# Editing a nanobody against a bacterial Fic family protein

The target is a bacterial Fic family protein, or possibly one domain of it: MTFPVSEQVTEQVKKLVKVLDKEMDRQEIQNKLGLSHRENFRSNYLKPALNVGFVEMTIPDKPNSSLQKYRLTILGKQLKGKL

The starting binder is a 120-residue nanobody: EVQLVESGGGLVQPGGSLRLSCAASGFTFSDYSMAWFRQAPGKEREFVAESEPGKSIDYGASVVGRFTMSRDDSKNTVYLQMNSLRAEDTAVYYCAAEYEESQGPDWDYWGQGTLVTVSS

Computed backbone of the complex, before any changes:
């Protein structure tokens, strides 16, 4: 397995971290980023941010819940403070 | 039980056309987003097109202008009309479904795929 993306922060992940405030659902985040495509957002922004540990789910036991929201982790807040 | 069954794959020459179908069952079709993805050997799965209920269809950049997705709620089926096919379109094409109100990172259901080969 190649080394994961944890060593590099993409511009898309930085943009996500900048706009994420408190708890936001997928649609709210997409609207703030100006993104209309659900899959583009998830593949290039959300999943990478989850994988590197800057963003977390509020309901991790039910990932696809219609009540799911996202928030910054401690590491994500530290990154946001430097942007 | 949810089932997504793709059909219509096959061998086609460059510049040719093919129409894929995905028949869905086991859920209220009008409540689900439907999508096409593809995966070429040795590559990551690539987004092709998505139909959300009540919204226009979104396309991946590599297929815009050449592929047309359509949705027939009366038949619980989505289609992918593939025109101007190129060798790089060779892949297994997958149908996917997701509840329209889902807020999660992944699609709920996937079909087994249909192989499209574009070769001389």
């Amino acid at each position: 397995m190649t080394f994961p993306v944890s060593e590099q922060v993409t511009e898309q992940v930085k943009k996500l971290v900048k706009v994420l405030d408190k708890e936001m659902d997928r649609q709210e985040i997409q609207n703030k980023l100006g993104l209309s495509h659900r899959e583009n957002f998830r593949s290039n922004y959300l999943k990478p941010a989850l994988n590197v540990g800057f963003v977390e789910m509020t309901i991790p036991d039910k990932p696809n819940s219609s009540l799911q929201k996202y928030r910054l982790t401690i590491l994500g807040k530290q990154l946001k403070g430097k942007l | 039980e949810v089932q997504l069954v793709e059909s219509g794959g096959g061998l086609v020459q460059p510049g040719g056309s093919l129409r894929l179908s995905c028949a869905a069952s086991g859920f209220t079709f009008s409540d689900y987003s439907m999508a096409w993805f593809r995966q070429a050997p040795g590559k990551e799965r690539e987004f092709v097109a998505e139909s959300e209920p009540g919204k226009s269809i979104d396309y991946g950049a590599s297929v815009v202008g050449r592929f047309t997705m359509s949705r027939d709620d009366s038949k619980n089926t989505v289609y992918l009309q593939m025109n101007s096919l190129r060798a790089e379109d060779t892949a297994v094409y997958y149908c996917a479904a997701e509840y329209e109100e889902s807020q999660g990172p992944d699609w709920d259901y996937w079909g087994q795929g249909t192989l499209v080969t574009v070769s001389s």

Residues are numbered sequentially along each chain, not by an antibody scheme. All structures and binding effects here come from computation rather than experiment.

The target site includes the helical residues Arg26, Arg38, Glu39, Arg42 and Lys47, the strand residues Met57 and Tyr70, and a loop containing Pro63 to Gln68. The nanobody's Glu50, Glu52 and Glu98 form salt bridges with target Arg38, while its framework residues Phe37 and Phe47 rest against target Glu39. Its CDR3 loop reaches across the rest of the site. Each variant is compared with the parent sequence, meaning the best design so far.

## Glu98 to Arg and Asp106 to Glu

These CDR3 edits are predicted to leave binding about the same, so neither is kept. Position 98 trades salt bridges with target Arg38 and Arg42 for a clash of like charges. The longer Glu106 keeps the bridge to target Lys47 and also reaches Arg42, which may compensate.

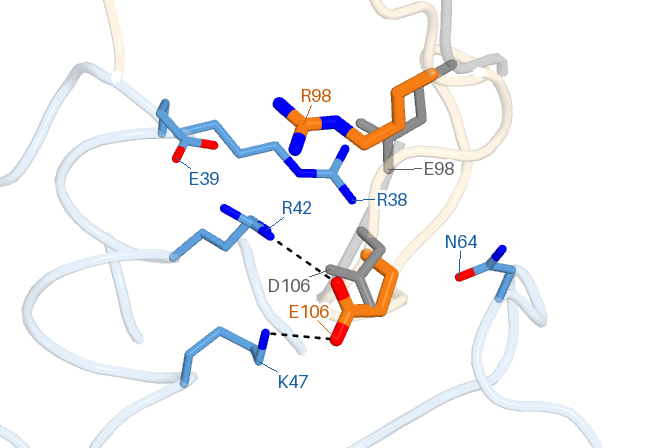
Glu98 to Arg and Asp106 to Glu near target Arg38, Arg42 and Lys47, with old side chains gray, new ones orange and target residues blue. Dashes in these pictures mark polar contacts in a single prediction; the description keeps to bonds found in a majority of the models.

## Gln103 to Ser and Pro105 to Trp

Predicted binding barely moves with these CDR3 edits, and the parent sequence stays. Ser103 gives up glutamine's packing against target Asp25, Ser66 and Gln68. Trp105 retains proline's contact with target Lys47 and Pro63 and spreads onto Leu46, Leu50 and Met57, so added nonpolar contact may offset the loss.

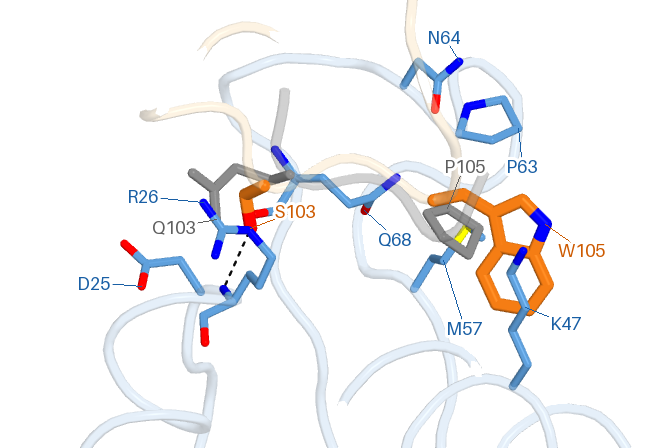
Gln103 to Ser and Pro105 to Trp near target Asp25, Lys47, Met57, Pro63 and Gln68.

## Glu98 to Asp and Asp108 to His

This CDR3 pair is predicted to improve binding and becomes the parent sequence. The shorter Asp98 still bridges target Arg38 and Arg42, and His108 preserves the hydrogen bond to target Asn64. The backbone of binder Glu100 gains bonds to target Arg26 and Arg38. The loop may sit better, though neither edit can be credited alone.

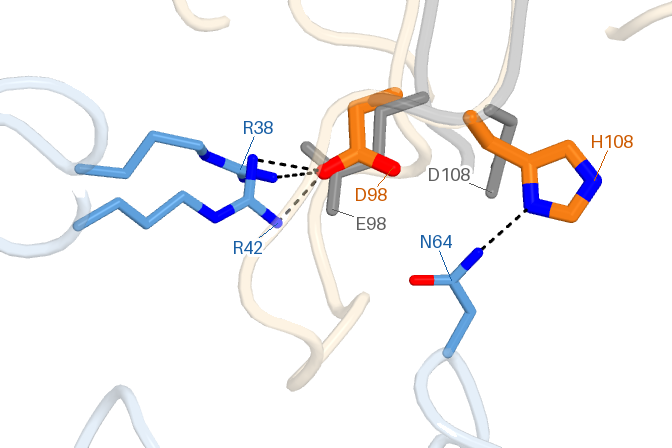
Glu98 to Asp and Asp108 to His beside target Arg38, Arg42 and Asn64.

## Ser33 to Ala and Tyr99 to Asp

Together these edits are predicted to improve binding, and both are carried forward. In CDR1, Ala33 replaces a hydrogen bond to target Arg38 with packing, plausible because arginine has a nonpolar stem. Position 99 in CDR3 bonds to Arg38 through its backbone both before and after. Binder Glu50 shifts from a salt bridge with Arg38 to a hydrogen bond with its backbone.

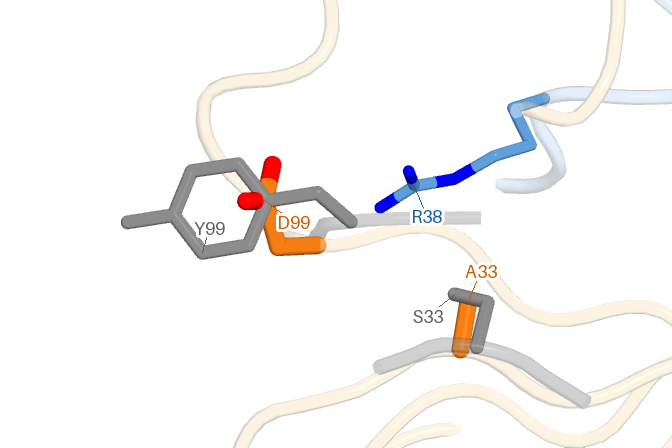
Ser33 to Ala and Tyr99 to Asp beside target Arg38.

## Ser56 to Arg and Asp99 to Leu

This variant makes little difference to predicted binding and is set aside. In CDR2, Ser56 only grazes target His37, whereas Arg56 bonds to it through the main chain. Leu99 keeps the backbone bond to target Arg38. Neither contact requires a particular side chain, which may explain the tolerance.

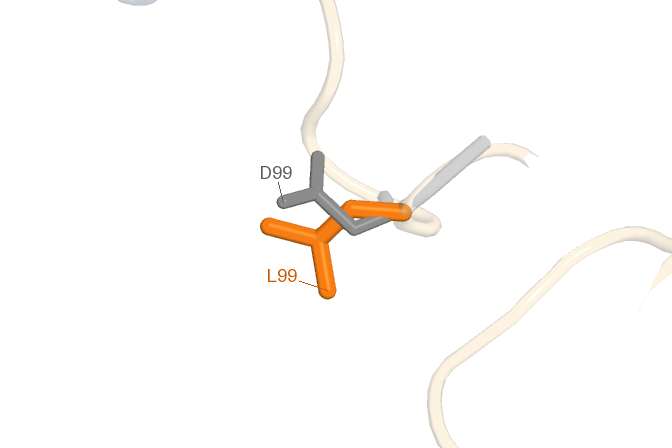
Asp99 to Leu, with no target residue near enough to draw.

## Pro53 to Leu and Ser56 to Pro

With these CDR2 edits, binding is predicted to hold steady, and the parent sequence remains. Position 53 has no lasting target contact as either residue. Pro56 gains a backbone bond to target His37, while binder Glu52 loses packing and a hydrogen bond at target Arg38, perhaps an even trade.

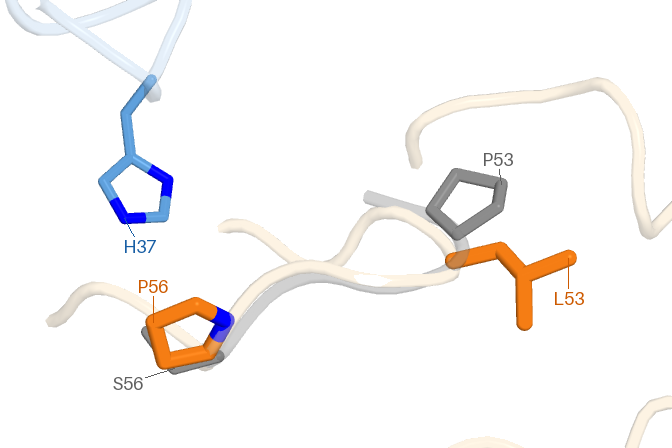
Pro53 to Leu and Ser56 to Pro, with target His37.

## Ser56 to Pro and His108 to Asp

No clear change in binding is predicted, so these edits are not adopted. Pro56 again bonds to target His37 through its backbone, and binder Glu52 now packs there too. Asp108 largely loses histidine's contact with target Asn64, a cost that is either small or masked.

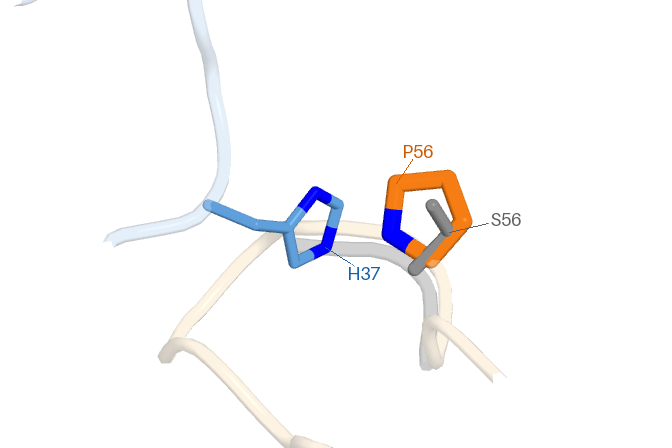
Ser56 to Pro beside target His37.

## Asp98 to Arg and Pro105 to Leu

This pair is predicted to impair binding severely and is dropped. The variant cannot be placed reliably on the target, so its contacts are unknown. In the parent sequence, Asp98 bridges target Arg38 and Arg42, and Pro105 lies against target Lys47, Met57 and Pro63. Repulsion may contribute, but Arg98 was tolerated alongside Glu106, so it is not a complete explanation.

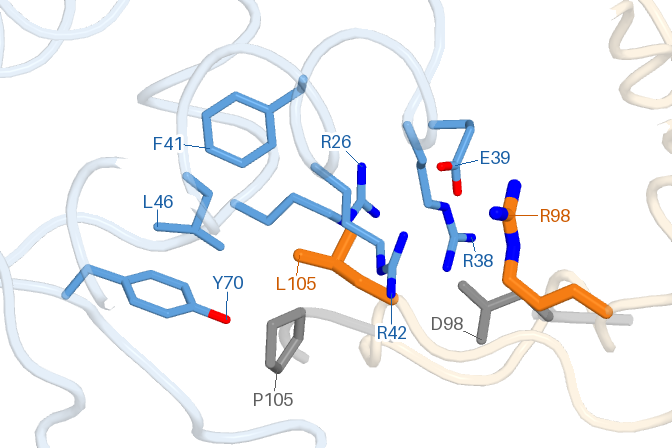
Asp98 to Arg and Pro105 to Leu, with target Arg38, Arg42, Leu46 and Tyr70.

## Ala33 to Glu and Gln103 to Tyr

These edits are predicted to impair binding sharply, and neither is retained. Glu33 adds a salt bridge to target Arg38, but binder Glu50 and Glu52 lose contacts with that residue, suggesting crowding among the acids. Tyr103 still packs against target Asp25 and Ser66, but loses glutamine's contact with Gln68 and its bond to the Arg26 backbone.

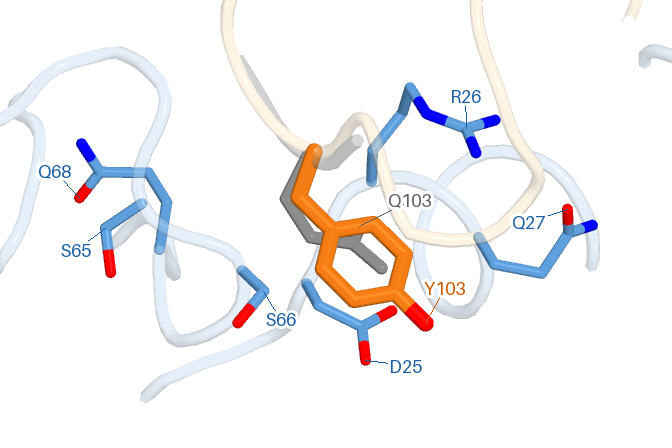
Gln103 to Tyr among target Asp25, Arg26, Ser66 and Gln68.

## Glu50 to Lys and Asp98 to Phe

Here the edits are predicted to impair binding greatly, and they are discarded. No dependable complex emerges. Glu50 had bonded to the backbone of target Arg38 and Glu39, and Asp98 had bridged Arg38 and Arg42. Removing both acids and adding a positive charge probably suits this basic surface poorly.

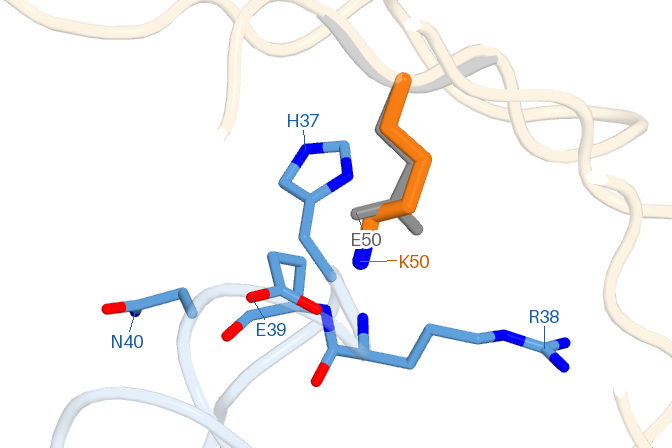
Glu50 to Lys, overlaid on the earlier design's pose, near target His37, Arg38 and Glu39.

## Ala33 to Glu and Ser102 to Ala

This combination is predicted to impair binding, so the parent sequence stands. Ala102 in CDR3 keeps serine's backbone bond to target Arg26. Glu33 again bridges target Arg38, and binder Glu52 again loses its packing there. The recurrence casts suspicion on Glu33 and shows that an extra salt bridge need not bring a net gain.

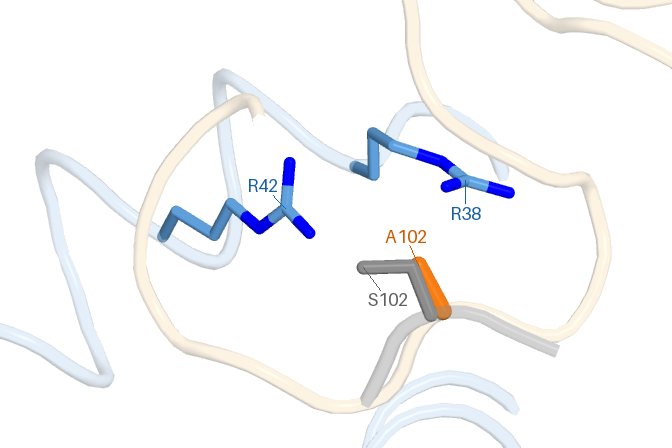
Ala102 in place of Ser102, with target Arg38 and Arg42.

## Glu50 to Leu and Gly104 to Ile

The variant is predicted to impair binding heavily and goes no further. Its position on the target is too uncertain to read contacts from. Leucine cannot make the side-chain hydrogen bonds of Glu50. Gly104 in CDR3 had bonded to target Arg42 through its backbone, and a branched side chain may hinder that approach.

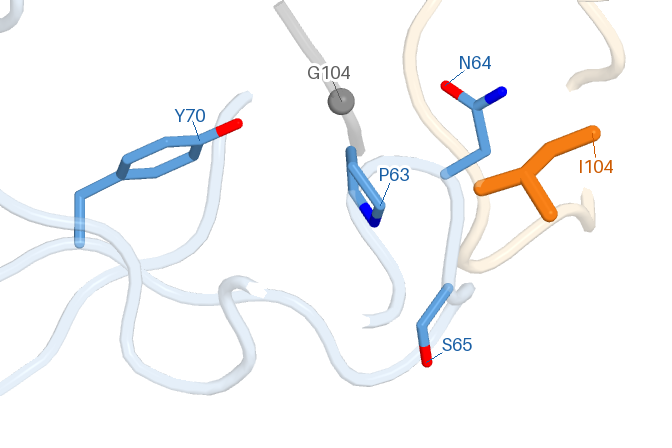
Gly104 to Ile, overlaid on the earlier design's pose, near target Pro63, Asn64, Ser65 and Tyr70.

## Asp31 to Ile and Pro53 to Ile

These edits in CDR1 and CDR2 are predicted to improve binding, giving a new parent sequence. Neither position touches the target consistently, before or after. Elsewhere, binder Glu50 gains packing on target Arg38 and Asp106 gains a backbone bond to target Arg42, while binder Glu52 and Asp99 lose contacts with Arg38. The contacts offer no clear explanation, and the effect may be indirect.

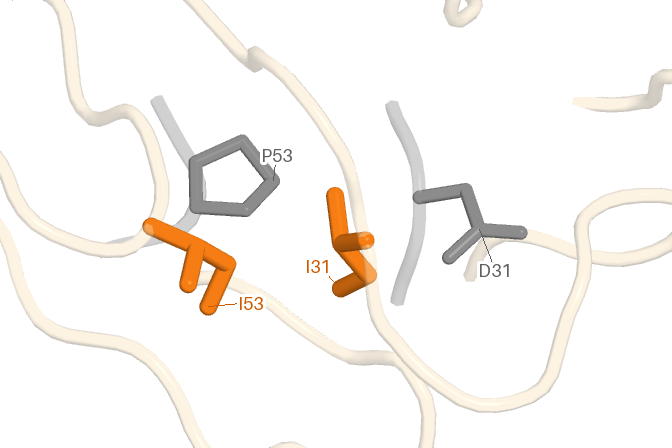
Asp31 to Ile and Pro53 to Ile, with no target residue near enough to draw.

## Asp58 to Asn and Gln103 to Arg

Binding is predicted to stay much as it was, and the edits are left behind. Asn58 in CDR2 rests on target His37 just as aspartate does. Arg103 gains a salt bridge with target Asp25 but gives up packing on Ser66 and Gln68 and the bond to the Arg26 backbone, apparently a balanced exchange.

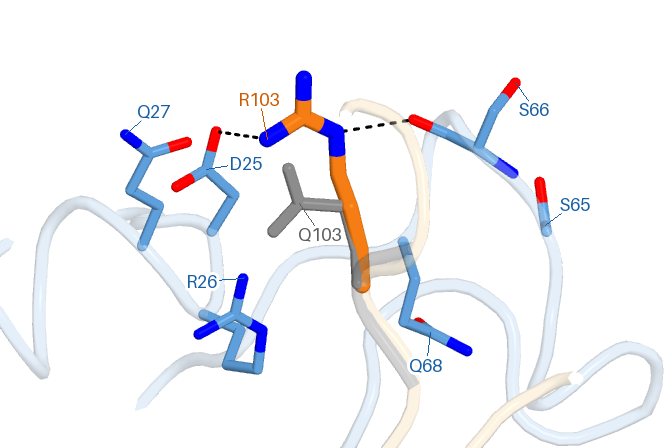
Gln103 to Arg among target Asp25, Arg26, Ser66 and Gln68.

## Gly104 to Met and Asp106 to Gln

This pair is predicted to impair binding substantially and is not kept. Met104 retains the backbone bond to target Arg42 and adds packing on Asn64, but binder Pro105 and His108 lose contact with target Pro63 and Asn64, respectively. Neutral Gln106 loses both the salt bridge to target Lys47 and the backbone bond to Arg42. Added bulk and lost charge could each contribute.

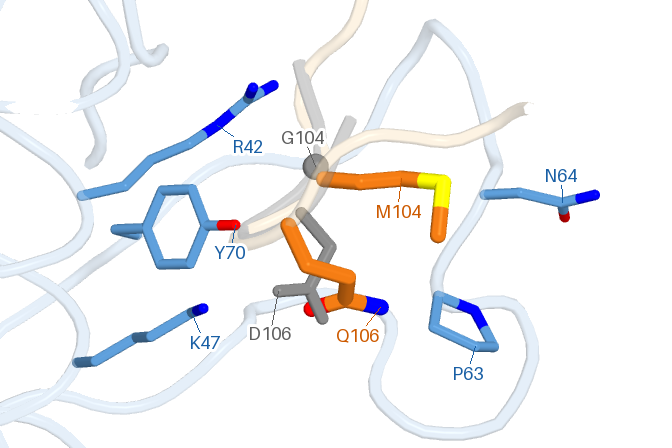
Gly104 to Met and Asp106 to Gln near target Arg42, Lys47, Pro63 and Asn64.

## Glu101 to Ala and Pro105 to Val

These CDR3 edits are predicted to impair binding, leaving the parent sequence in place. Ala101 loses only a glancing contact with target Ser66. Val105 keeps target Met57 and reaches Leu46, Lys47 and Tyr70, but leaves Pro63. Binder Asp106 and His108 also lose contacts, hinting that the loop has shifted.

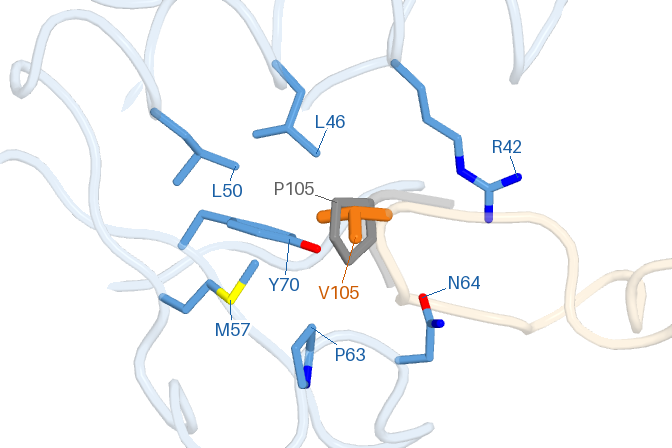
Pro105 to Val among target Leu46, Met57, Pro63 and Tyr70.

## Ala33 to Ser and His108 to Asp

Restoring these starting residues is predicted to impair binding strongly, so Ala33 and His108 stay. Ser33 scarcely reaches target Arg38, Asp108 scarcely reaches target Asn64, and binder Glu50 loses contacts with target His37 and Arg38. Asp108 was tolerated earlier, which points toward position 33, although the parent sequence and partner edit differed then.

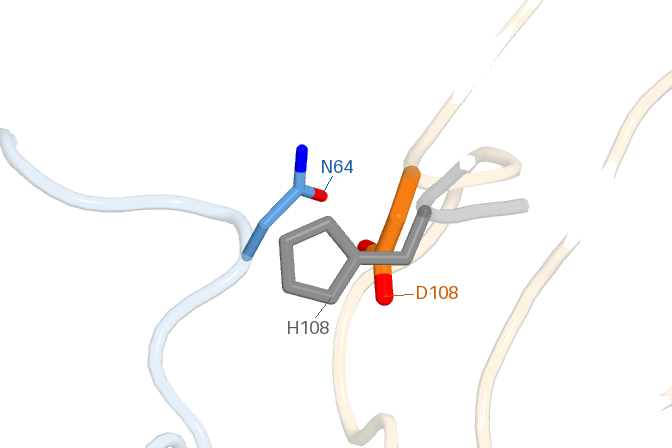
His108 to Asp beside target Asn64.

## Lys55 to Arg and Pro105 to Gly

The two edits are predicted to impair binding by a wide margin and are rejected. In CDR2, Arg55 reproduces lysine's packing and hydrogen bond at target Ser36. Gly105 loses proline's packing on target Met57 and Pro63 and should make the loop more flexible, so it is the likelier cause.

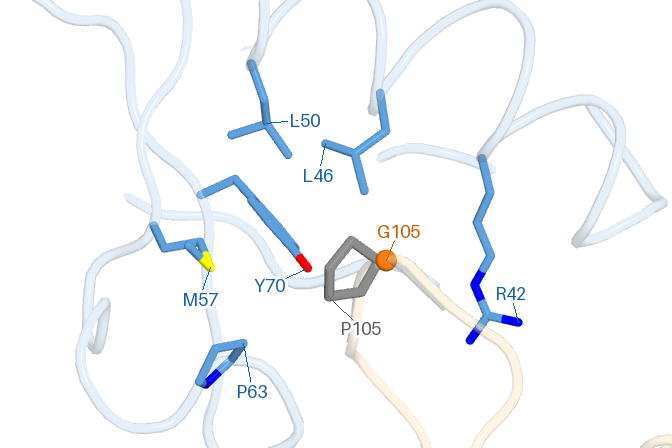
Pro105 to Gly near target Leu46, Leu50, Met57 and Pro63.

## Glu101 to Asp and Gly104 to Arg

This variant is predicted to impair binding and is not adopted. Position 101 moves from brushing target Ser66 to brushing Arg26 and Gln27. Arg104 keeps the backbone bond to target Arg42 and adds contacts with Asn64, but binder Glu50 and Asp98 lose packing on target Arg38. Fitting a side chain at 104 may disturb the wider interface.

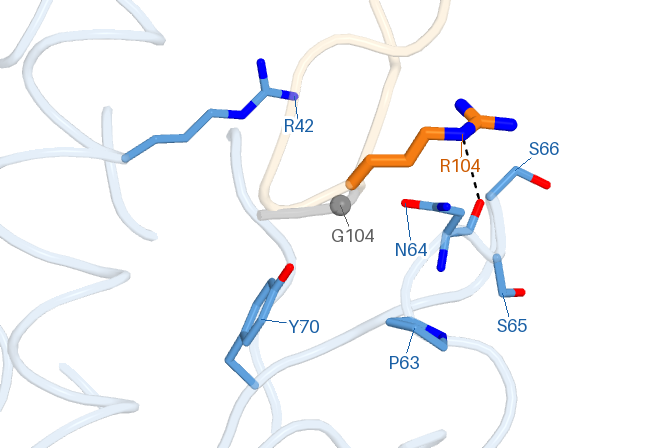
Gly104 to Arg near target Arg42, Pro63, Asn64 and Ser65.

## The resulting design

The best design overall is: EVQLVESGGGLVQPGGSLRLSCAASGFTFSIYAMAWFRQAPGKEREFVAESEIGKSIDYGASVVGRFTMSRDDSKNTVYLQMNSLRAEDTAVYYCAADDEESQGPDWHYWGQGTLVTVSS

It carries Asp31 to Ile, Ser33 to Ala, Pro53 to Ile, Glu98 to Asp, Tyr99 to Asp and Asp108 to His. It is predicted to bind far better than the starting nanobody, with a confidently modelled interface.

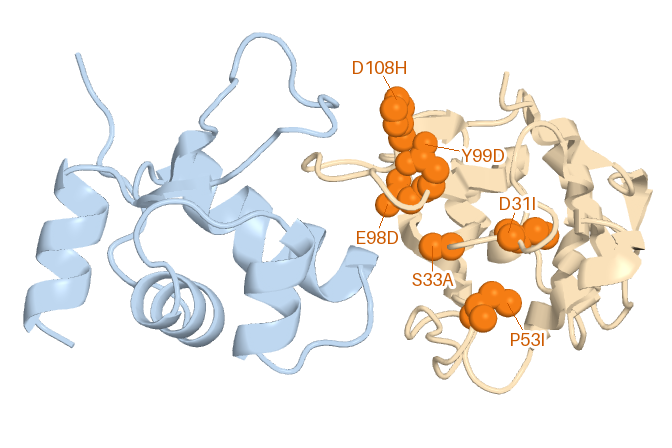
The final complex, with the target pale blue, the binder pale orange and side chains that differ from the start as orange spheres.

## What this target wants from a binder

The predictions favor acidic side chains facing the target's basic helical residues: Glu50 and Glu52 around Arg38, Asp98 bridging Arg38 and Arg42, and an acid at 106 for Lys47. At binder position 33 they favor a small nonpolar alanine against Arg38, over serine or another acid. Binder Phe37, Phe47 and Trp107 meet target Glu39 but were never varied.

In CDR3, the predictions favor glycine at 104 and a residue at 105 that covers both target Met57 and Pro63, as proline and tryptophan do. Gln103 and His108 engage the target loop, though each can be replaced in some combinations. Binder positions 56 and 99 appear permissive, and the isoleucines at 31 and 53 are favored as a pair without steady target contact.

The changes to avoid are removing Glu50, adding bulk at 104, neutralizing 106, and placing glycine, valine or leucine at 105. Every edit came with a partner, so these single-position preferences remain inferences from the predictions.